A binder for this bacterial DUF2442 domain-containing protein faces a mixed chemical problem. The site consists largely of loops, where backbone groups and acidic side chains lie among hydrophobic ones. Covering the nonpolar parts means displacing water from their polar neighbours, which then need other partners.

Target sequence: MPDVTGVECLENHRLALTFEDGARRELDVTELVPFDGVFAPLRNQDYFRSVRVNSDIGTIVWPNGADFCPDVLYERSRPMGAAHAQTAGGAAARP

Starting minibinder: QPTLEEIFEKYKPSGQALIEWLEENKDSPLFEEAAEFFLQKGSSSTRKKLKRFLKEFEKRRKNQ

Modelled complex:
Amino acid sequence: MPDVTGVECLENHRLALTFEDGARRELDVTELVPFDGVFAPLRNQDYFRSVRVNSDIGTIVWPNGADFCPDVLYERSRPMGAAHAQTAGGAAARP
Amino acid sequence: QPTLEEIFEKYKPSGQALIEWLEENKDSPLFEEAAEFFLQKGSSSTRKKLKRFLKEFEKRRKNQ
């Protein structure tokens, strides 16, 4: 499975992901896990938006170490076209 | 008591969640079996985190 190389927060608990093969995909994190245990802080929107890519393990991680496996992210996500990646103002799709 | 498969299915989206389960159960007679199960079934990112955790865990146990 390709590693995750980019992450952007969308509305609510949705993420846009870039994979190393160039795929852009989106998912809703609430559909992956309940927000308890290591994921409890994700209930707070500011904390949720602190997500980063950790290139050493090839996936997204929150500051407390919470992470997701790249294959789960790929399987549970849906393709995101260039139109979905646009911001207001008509940004062009990237390769 | 949940089976190892039930534990893995519950936490498998996240390597960190599996590691936290192992730490909470470090004195369990099932610890080594669970660690092997998670390594066999886990994703690439999960295995990387687990191997790192297990190397540090083994060093602590041998140095005590």

All structures here are computed, and the binding outcomes are predictions drawn from them rather than measurements. Each round mutates the best design so far and is compared with it.

## Round 1: positions 14 and 16

Here S to N at position 14 and Q to K at position 16 lower predicted binding. The binder's loop residue S14 lies against target F39 and hydrogen-bonds to target D67, including its backbone. Q16, in helix 2, rests on target G65 and A66 and bonds to D67 through its own backbone. The variant cannot be placed reliably, so its contacts are unknown.

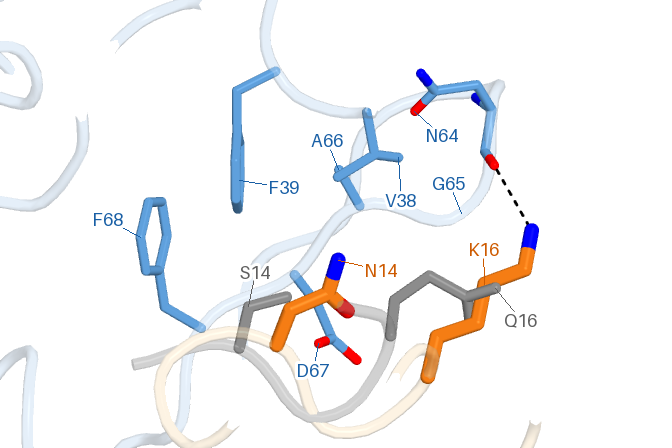
S to N at 14 and Q to K at 16 near target F39, A66 and D67, with old side chains gray, new ones orange and target residues blue. Throughout, dashed lines are the polar contacts of just the one model drawn; a bond that most other predictions lack is treated as absent in the text.

## Round 2: positions 46 and 49

The variant with T to W at position 46 and K to T at position 49 looks like a weaker binder in the prediction. Both sit in helix 4. T46 grazes target C69, while K49 touches target I57, hydrogen-bonds to the G65 backbone and forms a salt bridge with D67. Tryptophan adds bulk and threonine shortens the reach, but the modelled complex is too uncertain to show which matters.

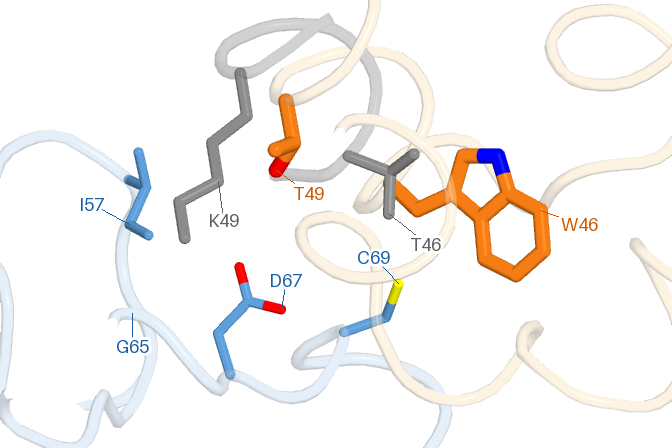
T to W at 46 and K to T at 49, with target I57, D67 and C69.

## Round 3: positions 13 and 14

After P to F at position 13 and S to L at position 14, the binder is expected to hold the target more loosely. Loop residue P13 nestles against target V33 and F68 and makes a backbone-to-backbone hydrogen bond with C69. No dependable arrangement emerges, though leucine cannot replace the hydrogen bonding of a serine hydroxyl.

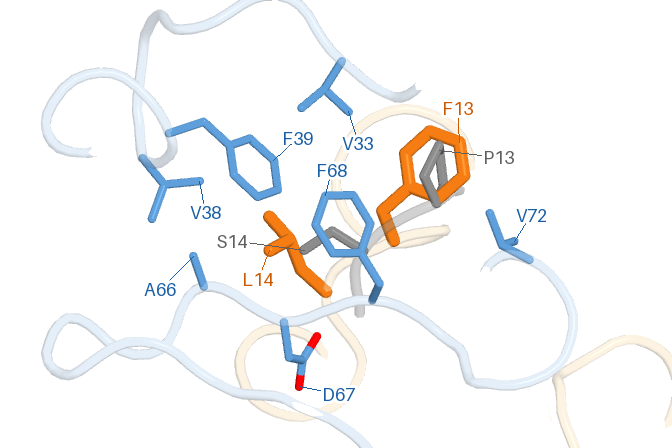
P to F at 13 and S to L at 14, with target V33, F39, D67 and F68.

## Round 4: positions 43 and 45

Checked in silico, S to N at both positions 43 and 45 looks like a downgrade. Loop residue S43 touches target C69, and S45 in helix 4 meets target I57 and P70. Asparagine may be too large here, though the variant's placement is unresolved.

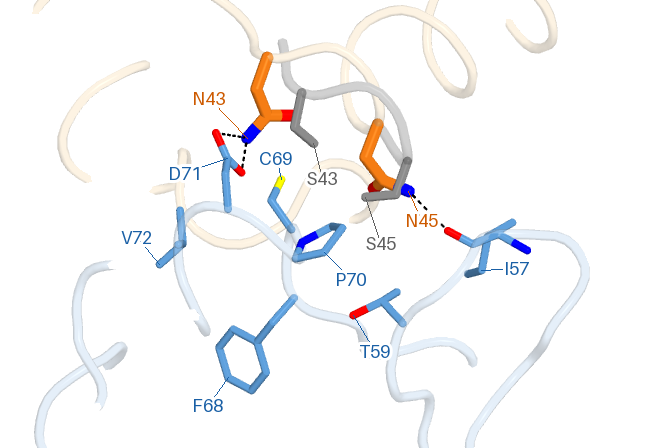
S to N at 43 and 45, with target I57, C69 and P70.

## Round 5: positions 37 and 44

Here F to Y at position 37 and S to R at position 44 raise predicted binding. Position 37, in helix 3, has no lasting target contact before or after. Nor does S44 in helix 4, but the long, positive arginine reaches target D3 and forms a salt bridge. That plausibly helps, although the mutations are not tested separately. Both carry forward.

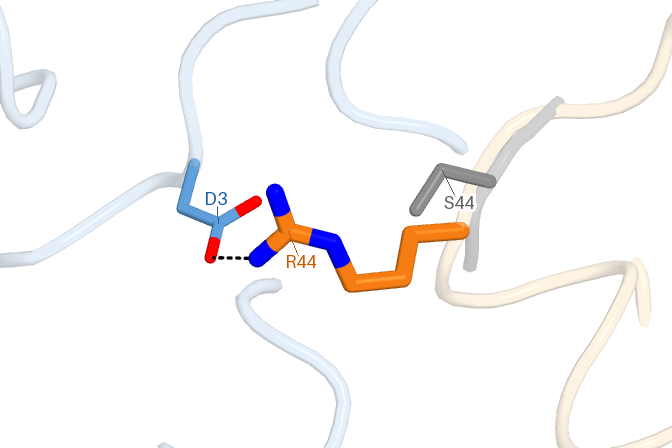
S to R at 44, with target D3.

## Round 6: positions 12 and 45

The variant with K to R at position 12 and S to D at position 45 is predicted to bind worse. In helix 1, K12 only brushes target C69 and V72, whereas R12 leans on V72 and pairs with E75. D45 keeps serine's contact with target I57 and adds T59 and P70, but brings negative charge near D67. Repulsion may outweigh the gains.

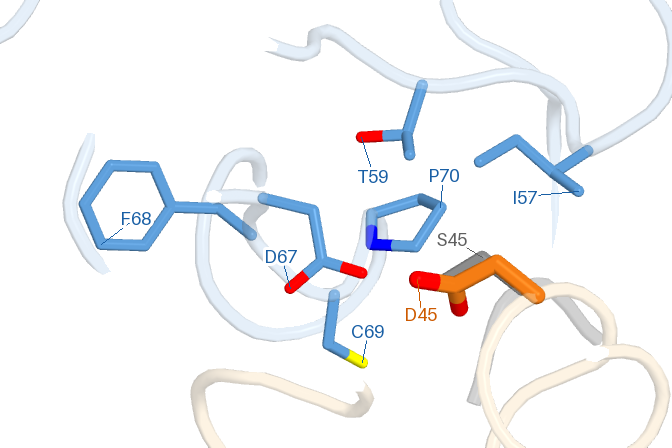
S to D at 45, with target I57, T59, D67 and P70.

## Round 7: positions 13 and 16

After P to L at position 13 and Q to R at position 16, the modelled grip is much looser. The original residues make backbone hydrogen bonds to target C69 and D67, respectively. New side chains could disturb that alignment, but no trustworthy complex is available to check.

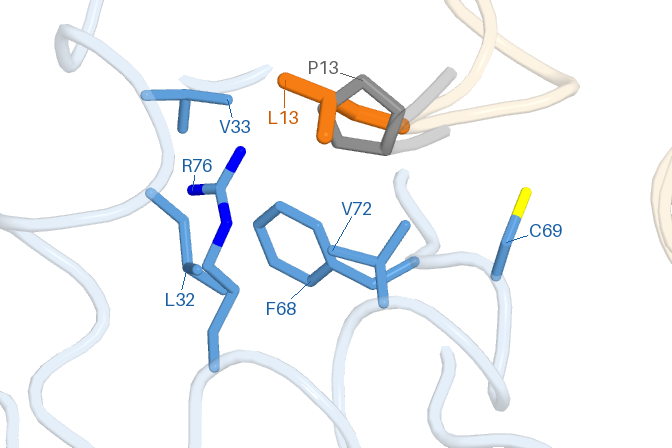
P to L at 13, with target V33, F68 and C69.

## Round 8: positions 15 and 20

In silico, G to E at position 15 with E to D at position 20 looks like a large downgrade. In helix 2, G15 bonds through its backbone to target D67, and E20 touches target V38. The variant's position is uncertain, but a side chain at 15 could crowd this close approach, and aspartate may fall short of V38.

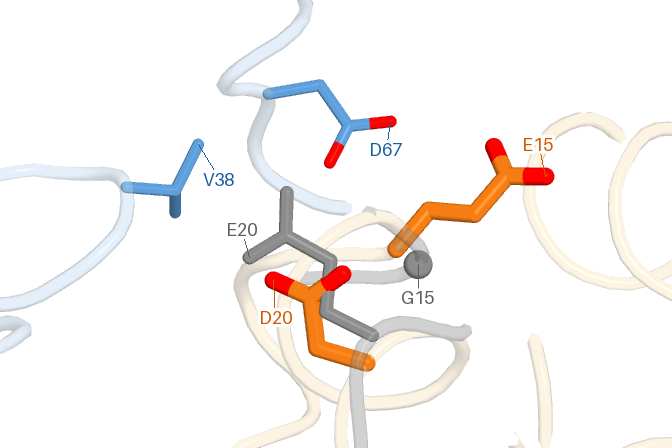
G to E at 15 and E to D at 20, laid onto the earlier design's pose beside target V38 and D67.

## Round 9: positions 44 and 48

Here R to K at position 44 and K to E at position 48 reduce expected binding. R44 pairs with target D3. K48, also in helix 4, touches target I57 and holds D56 by a salt bridge and a hydrogen bond to its backbone. Glutamate would set acid against acid, a likely penalty, though the new contacts cannot be determined.

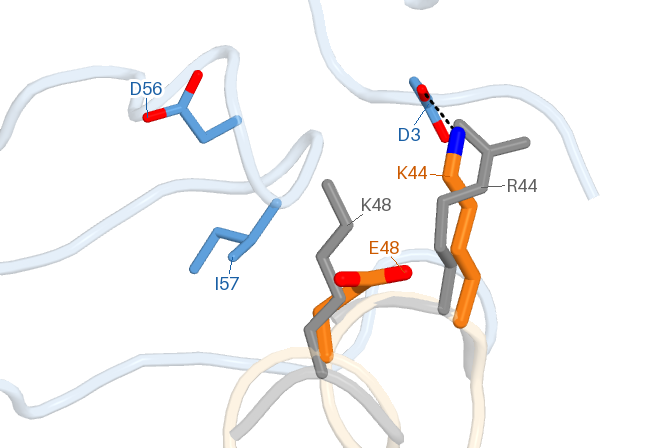
R to K at 44 and K to E at 48, with target D3, D56 and I57.

## Round 10: position 49

The variant with K to M at position 49 looks like a better binder in the model. Lysine's salt bridge to target D67 and hydrogen bond to the G65 backbone disappear, while methionine lies against I57 and D67. A long, uncharged chain may suit hydrophobic I57 while avoiding the cost of stripping water from a lysine. M49 is kept.

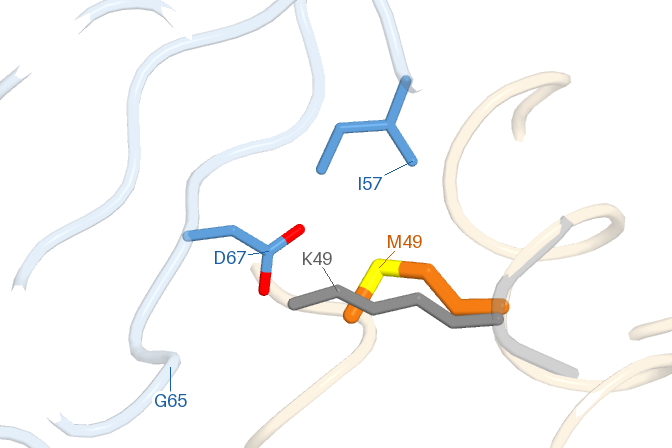
K to M at 49, with target I57, G65 and D67.

## Round 11: positions 13 and 46

After P to K at position 13 and T to F at position 46, the binder is predicted to hold on far more loosely. P13 touches target V33 and bonds to C69, which T46 only skims. With no credible placement for the variant, the loss cannot be assigned to either mutation.

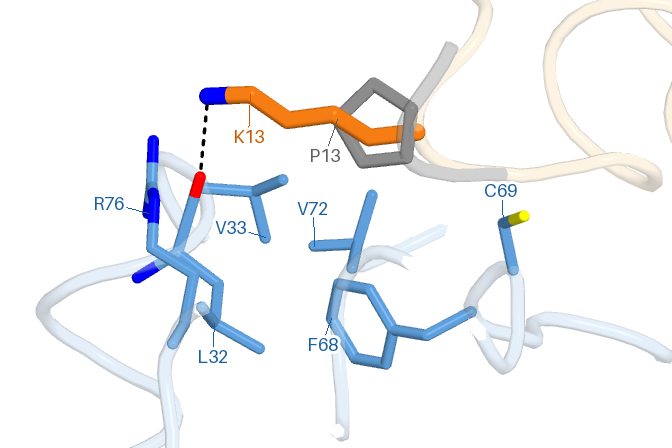
P to K at 13, with target L32, V33 and C69.

## Round 12: positions 20 and 57

Checked computationally, E to Q at position 20 with F to V at position 57 looks like a major downgrade. E20 rests on target V38, while the binder's F57, in helix 4, makes no persistent target contact. Shrinking it might loosen the binder's own fold, but the variant's docking is uncertain and the contacts leave this result unexplained.

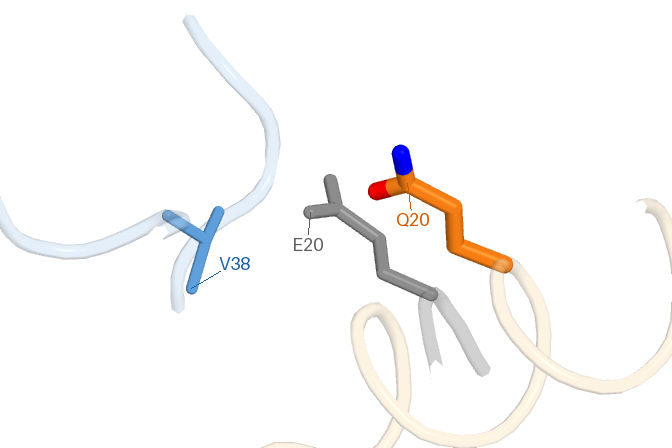
E to Q at 20, with target V38.

## Round 13: positions 12 and 45

Here K to A at position 12 and S to T at position 45 sharply lower predicted binding. K12 lightly touches target C69 and V72, and S45 just reaches I57, C69 and P70. Such faint contacts hardly explain the drop, and the variant has no well-defined placement.

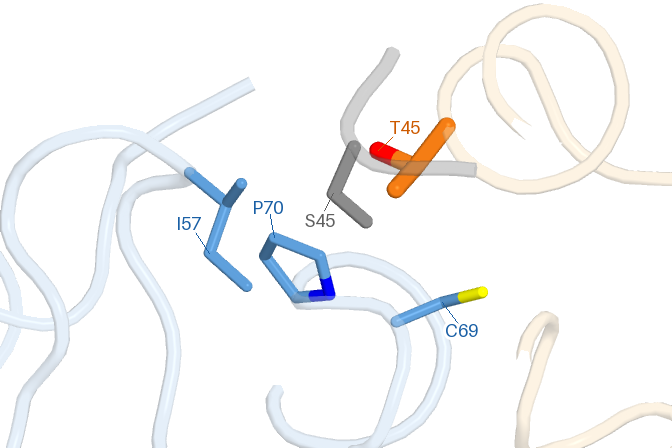
S to T at 45, with target I57, C69 and P70.

## Round 14: positions 14 and 46

The variant with S to I at position 14 and T to A at position 46 looks like a far worse binder by computation. T46 has only its marginal contact with target C69, whereas S14 hydrogen-bonds to D67. Losing the serine hydroxyl is the more natural suspect, though the complex is too ill-defined to confirm it.

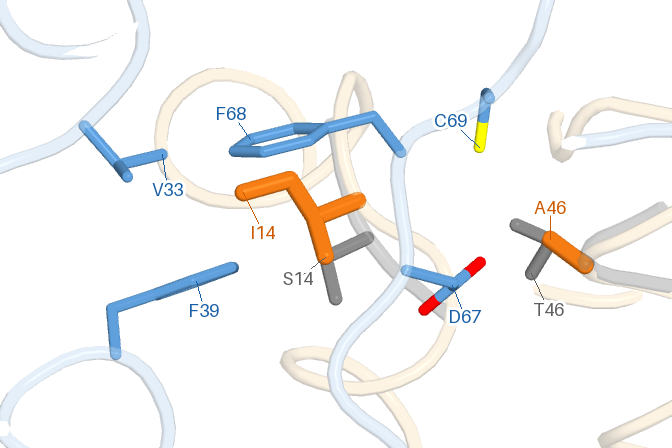
S to I at 14 and T to A at 46, laid onto the earlier design's pose beside target F39, D67 and C69.

## Round 15: position 15

After G to R at position 15 alone, the expected hold is much weaker. Glycine's backbone bond to target D67 gives way to an unresolved complex. Since both positive arginine and, in round 8, negative glutamate fare badly, the likely issue is space or backbone geometry rather than charge.

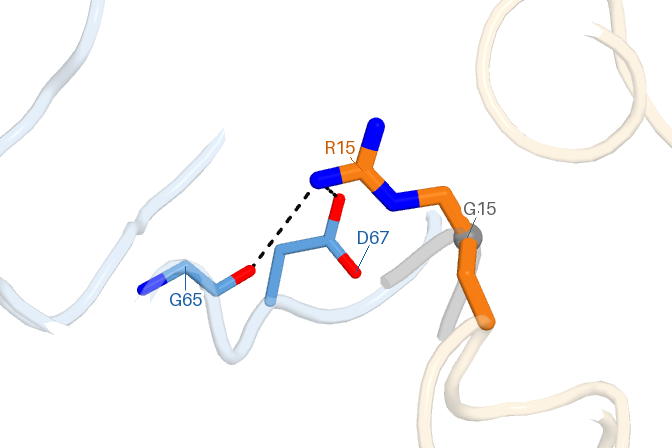
G to R at 15, with target G65 and D67.

## Round 16: positions 13 and 53

Checked in silico, P to K at position 13 with F to Y at position 53 looks like a large upgrade. K13 keeps the backbone bond to target C69, trades V33 for L32 and V72, and hydrogen-bonds to the L32 backbone, despite nearby positive R76. Binder S45 also settles against target P70. Position 53, in helix 4, has no stable target contact either way.

Lysine's nonpolar stem and polar tip seem suited to this spot, yet the same mutation is part of round 11's loss. Its partner evidently matters, and neither mutation earns sole credit. Both carry forward.

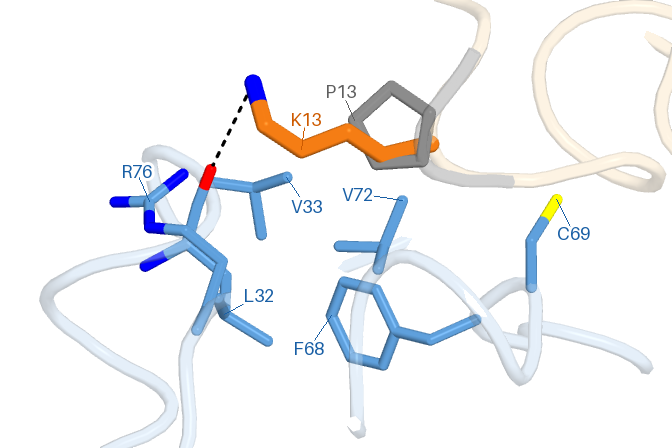
P to K at 13, with target L32, C69, V72 and R76.

## Round 17: positions 43 and 52

Here S to N at position 43 and R to N at position 52 greatly reduce predicted binding. N43 retains contact with target C69 and gains a hydrogen bond to D71. In helix 4, N52 loses arginine's salt bridge with target D56. That loss may dominate, although N43 also appears in round 4's setback.

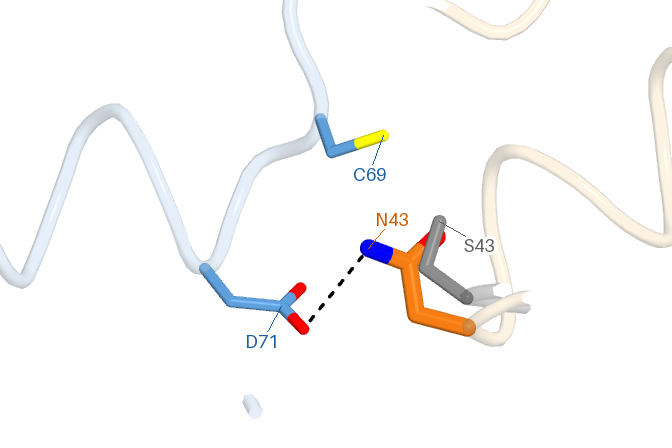
S to N at 43, with target C69 and D71.

## Round 18: positions 13 and 45

The variant with K to Y at position 13 and S to W at position 45 is predicted to bind far worse. Y13 adds contact with target F68 and a hydrogen bond to R76, but loses the bond to L32. W45 spreads from P70 across target I57, T59 and D67 through C69, bonding to the I57 backbone, and binder K10 gains target P34 and D36.

Meanwhile, binder S43 leaves target C69, K48 loses its bond to the D56 backbone, and M49 leaves D67. The larger rings may be shifting helix 4 out of place.

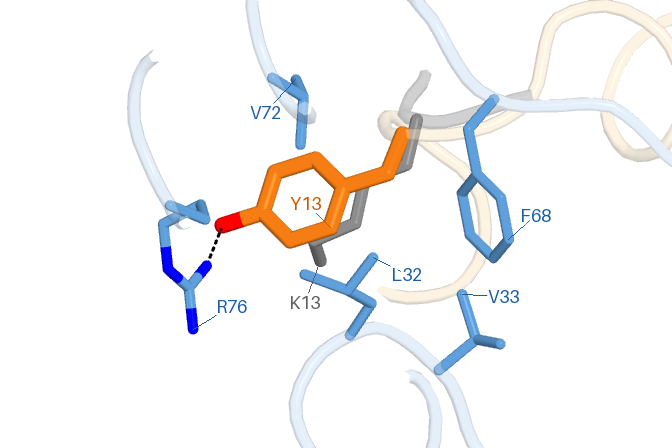
K to Y at 13, with target L32, F68, V72 and R76.

## Round 19: position 46

After T to M at position 46, the modelled hold is looser. Methionine presses against target C69, which threonine only grazes, but binder S43 loses its contact there. The longer chain may simply displace its neighbour.

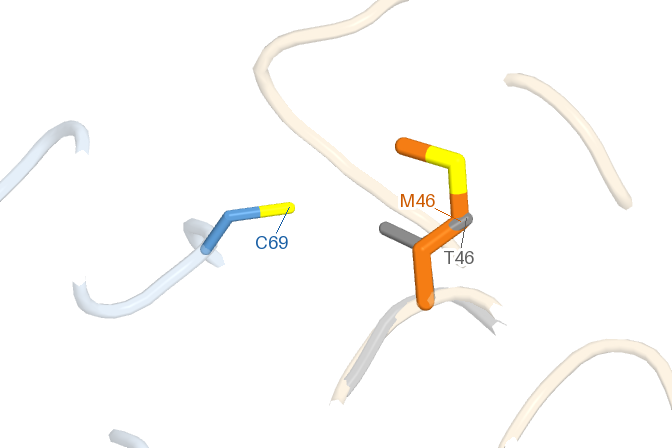
T to M at 46, with target C69.

## What the target wants

The best design overall comes from round 16 and carries K13, Y37, R44, M49 and Y53. It is predicted to bind far better than the start, with a confidently modelled interface.

Final sequence: QPTLEEIFEKYKKSGQALIEWLEENKDSPLFEEAAEYFLQKGSRSTRKMLKRYLKEFEKRRKNQ

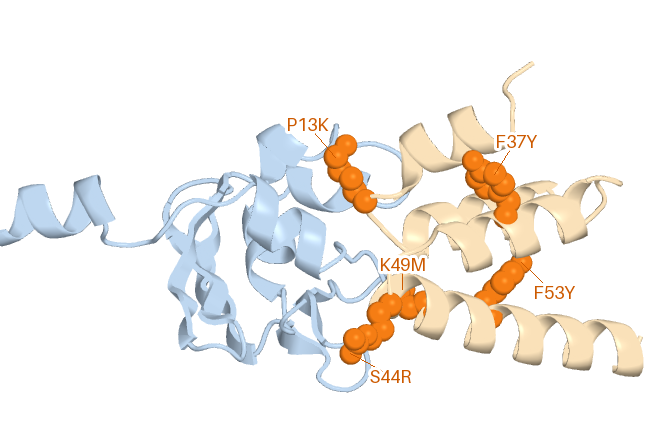
The final complex, with the target pale blue, the binder pale orange and side chains that differ from the start as orange spheres.

The predictions favor an interface anchored by binder positions 13 to 16, hydrogen-bonded to target D67 and C69. They favor lysine at 13, at least alongside Y53, a small hydroxyl at 14 and glycine at 15. Q16 and E20 remain against target G65, A66 and V38.

Around helix 4, they favor small serines at 43 and 45, a long nonpolar chain at 49 against target I57, and positive residues at 48 and 52 facing D56. R44 arrives with a predicted gain, but its bridge to D3 is not among the final contacts.

The models argue against a side chain at 15, bulk at 45 or 46, and acids facing target D56 or D67. Most of these preferences come from paired mutations and remain tentative; only positions 15, 46 and 49 are tested alone.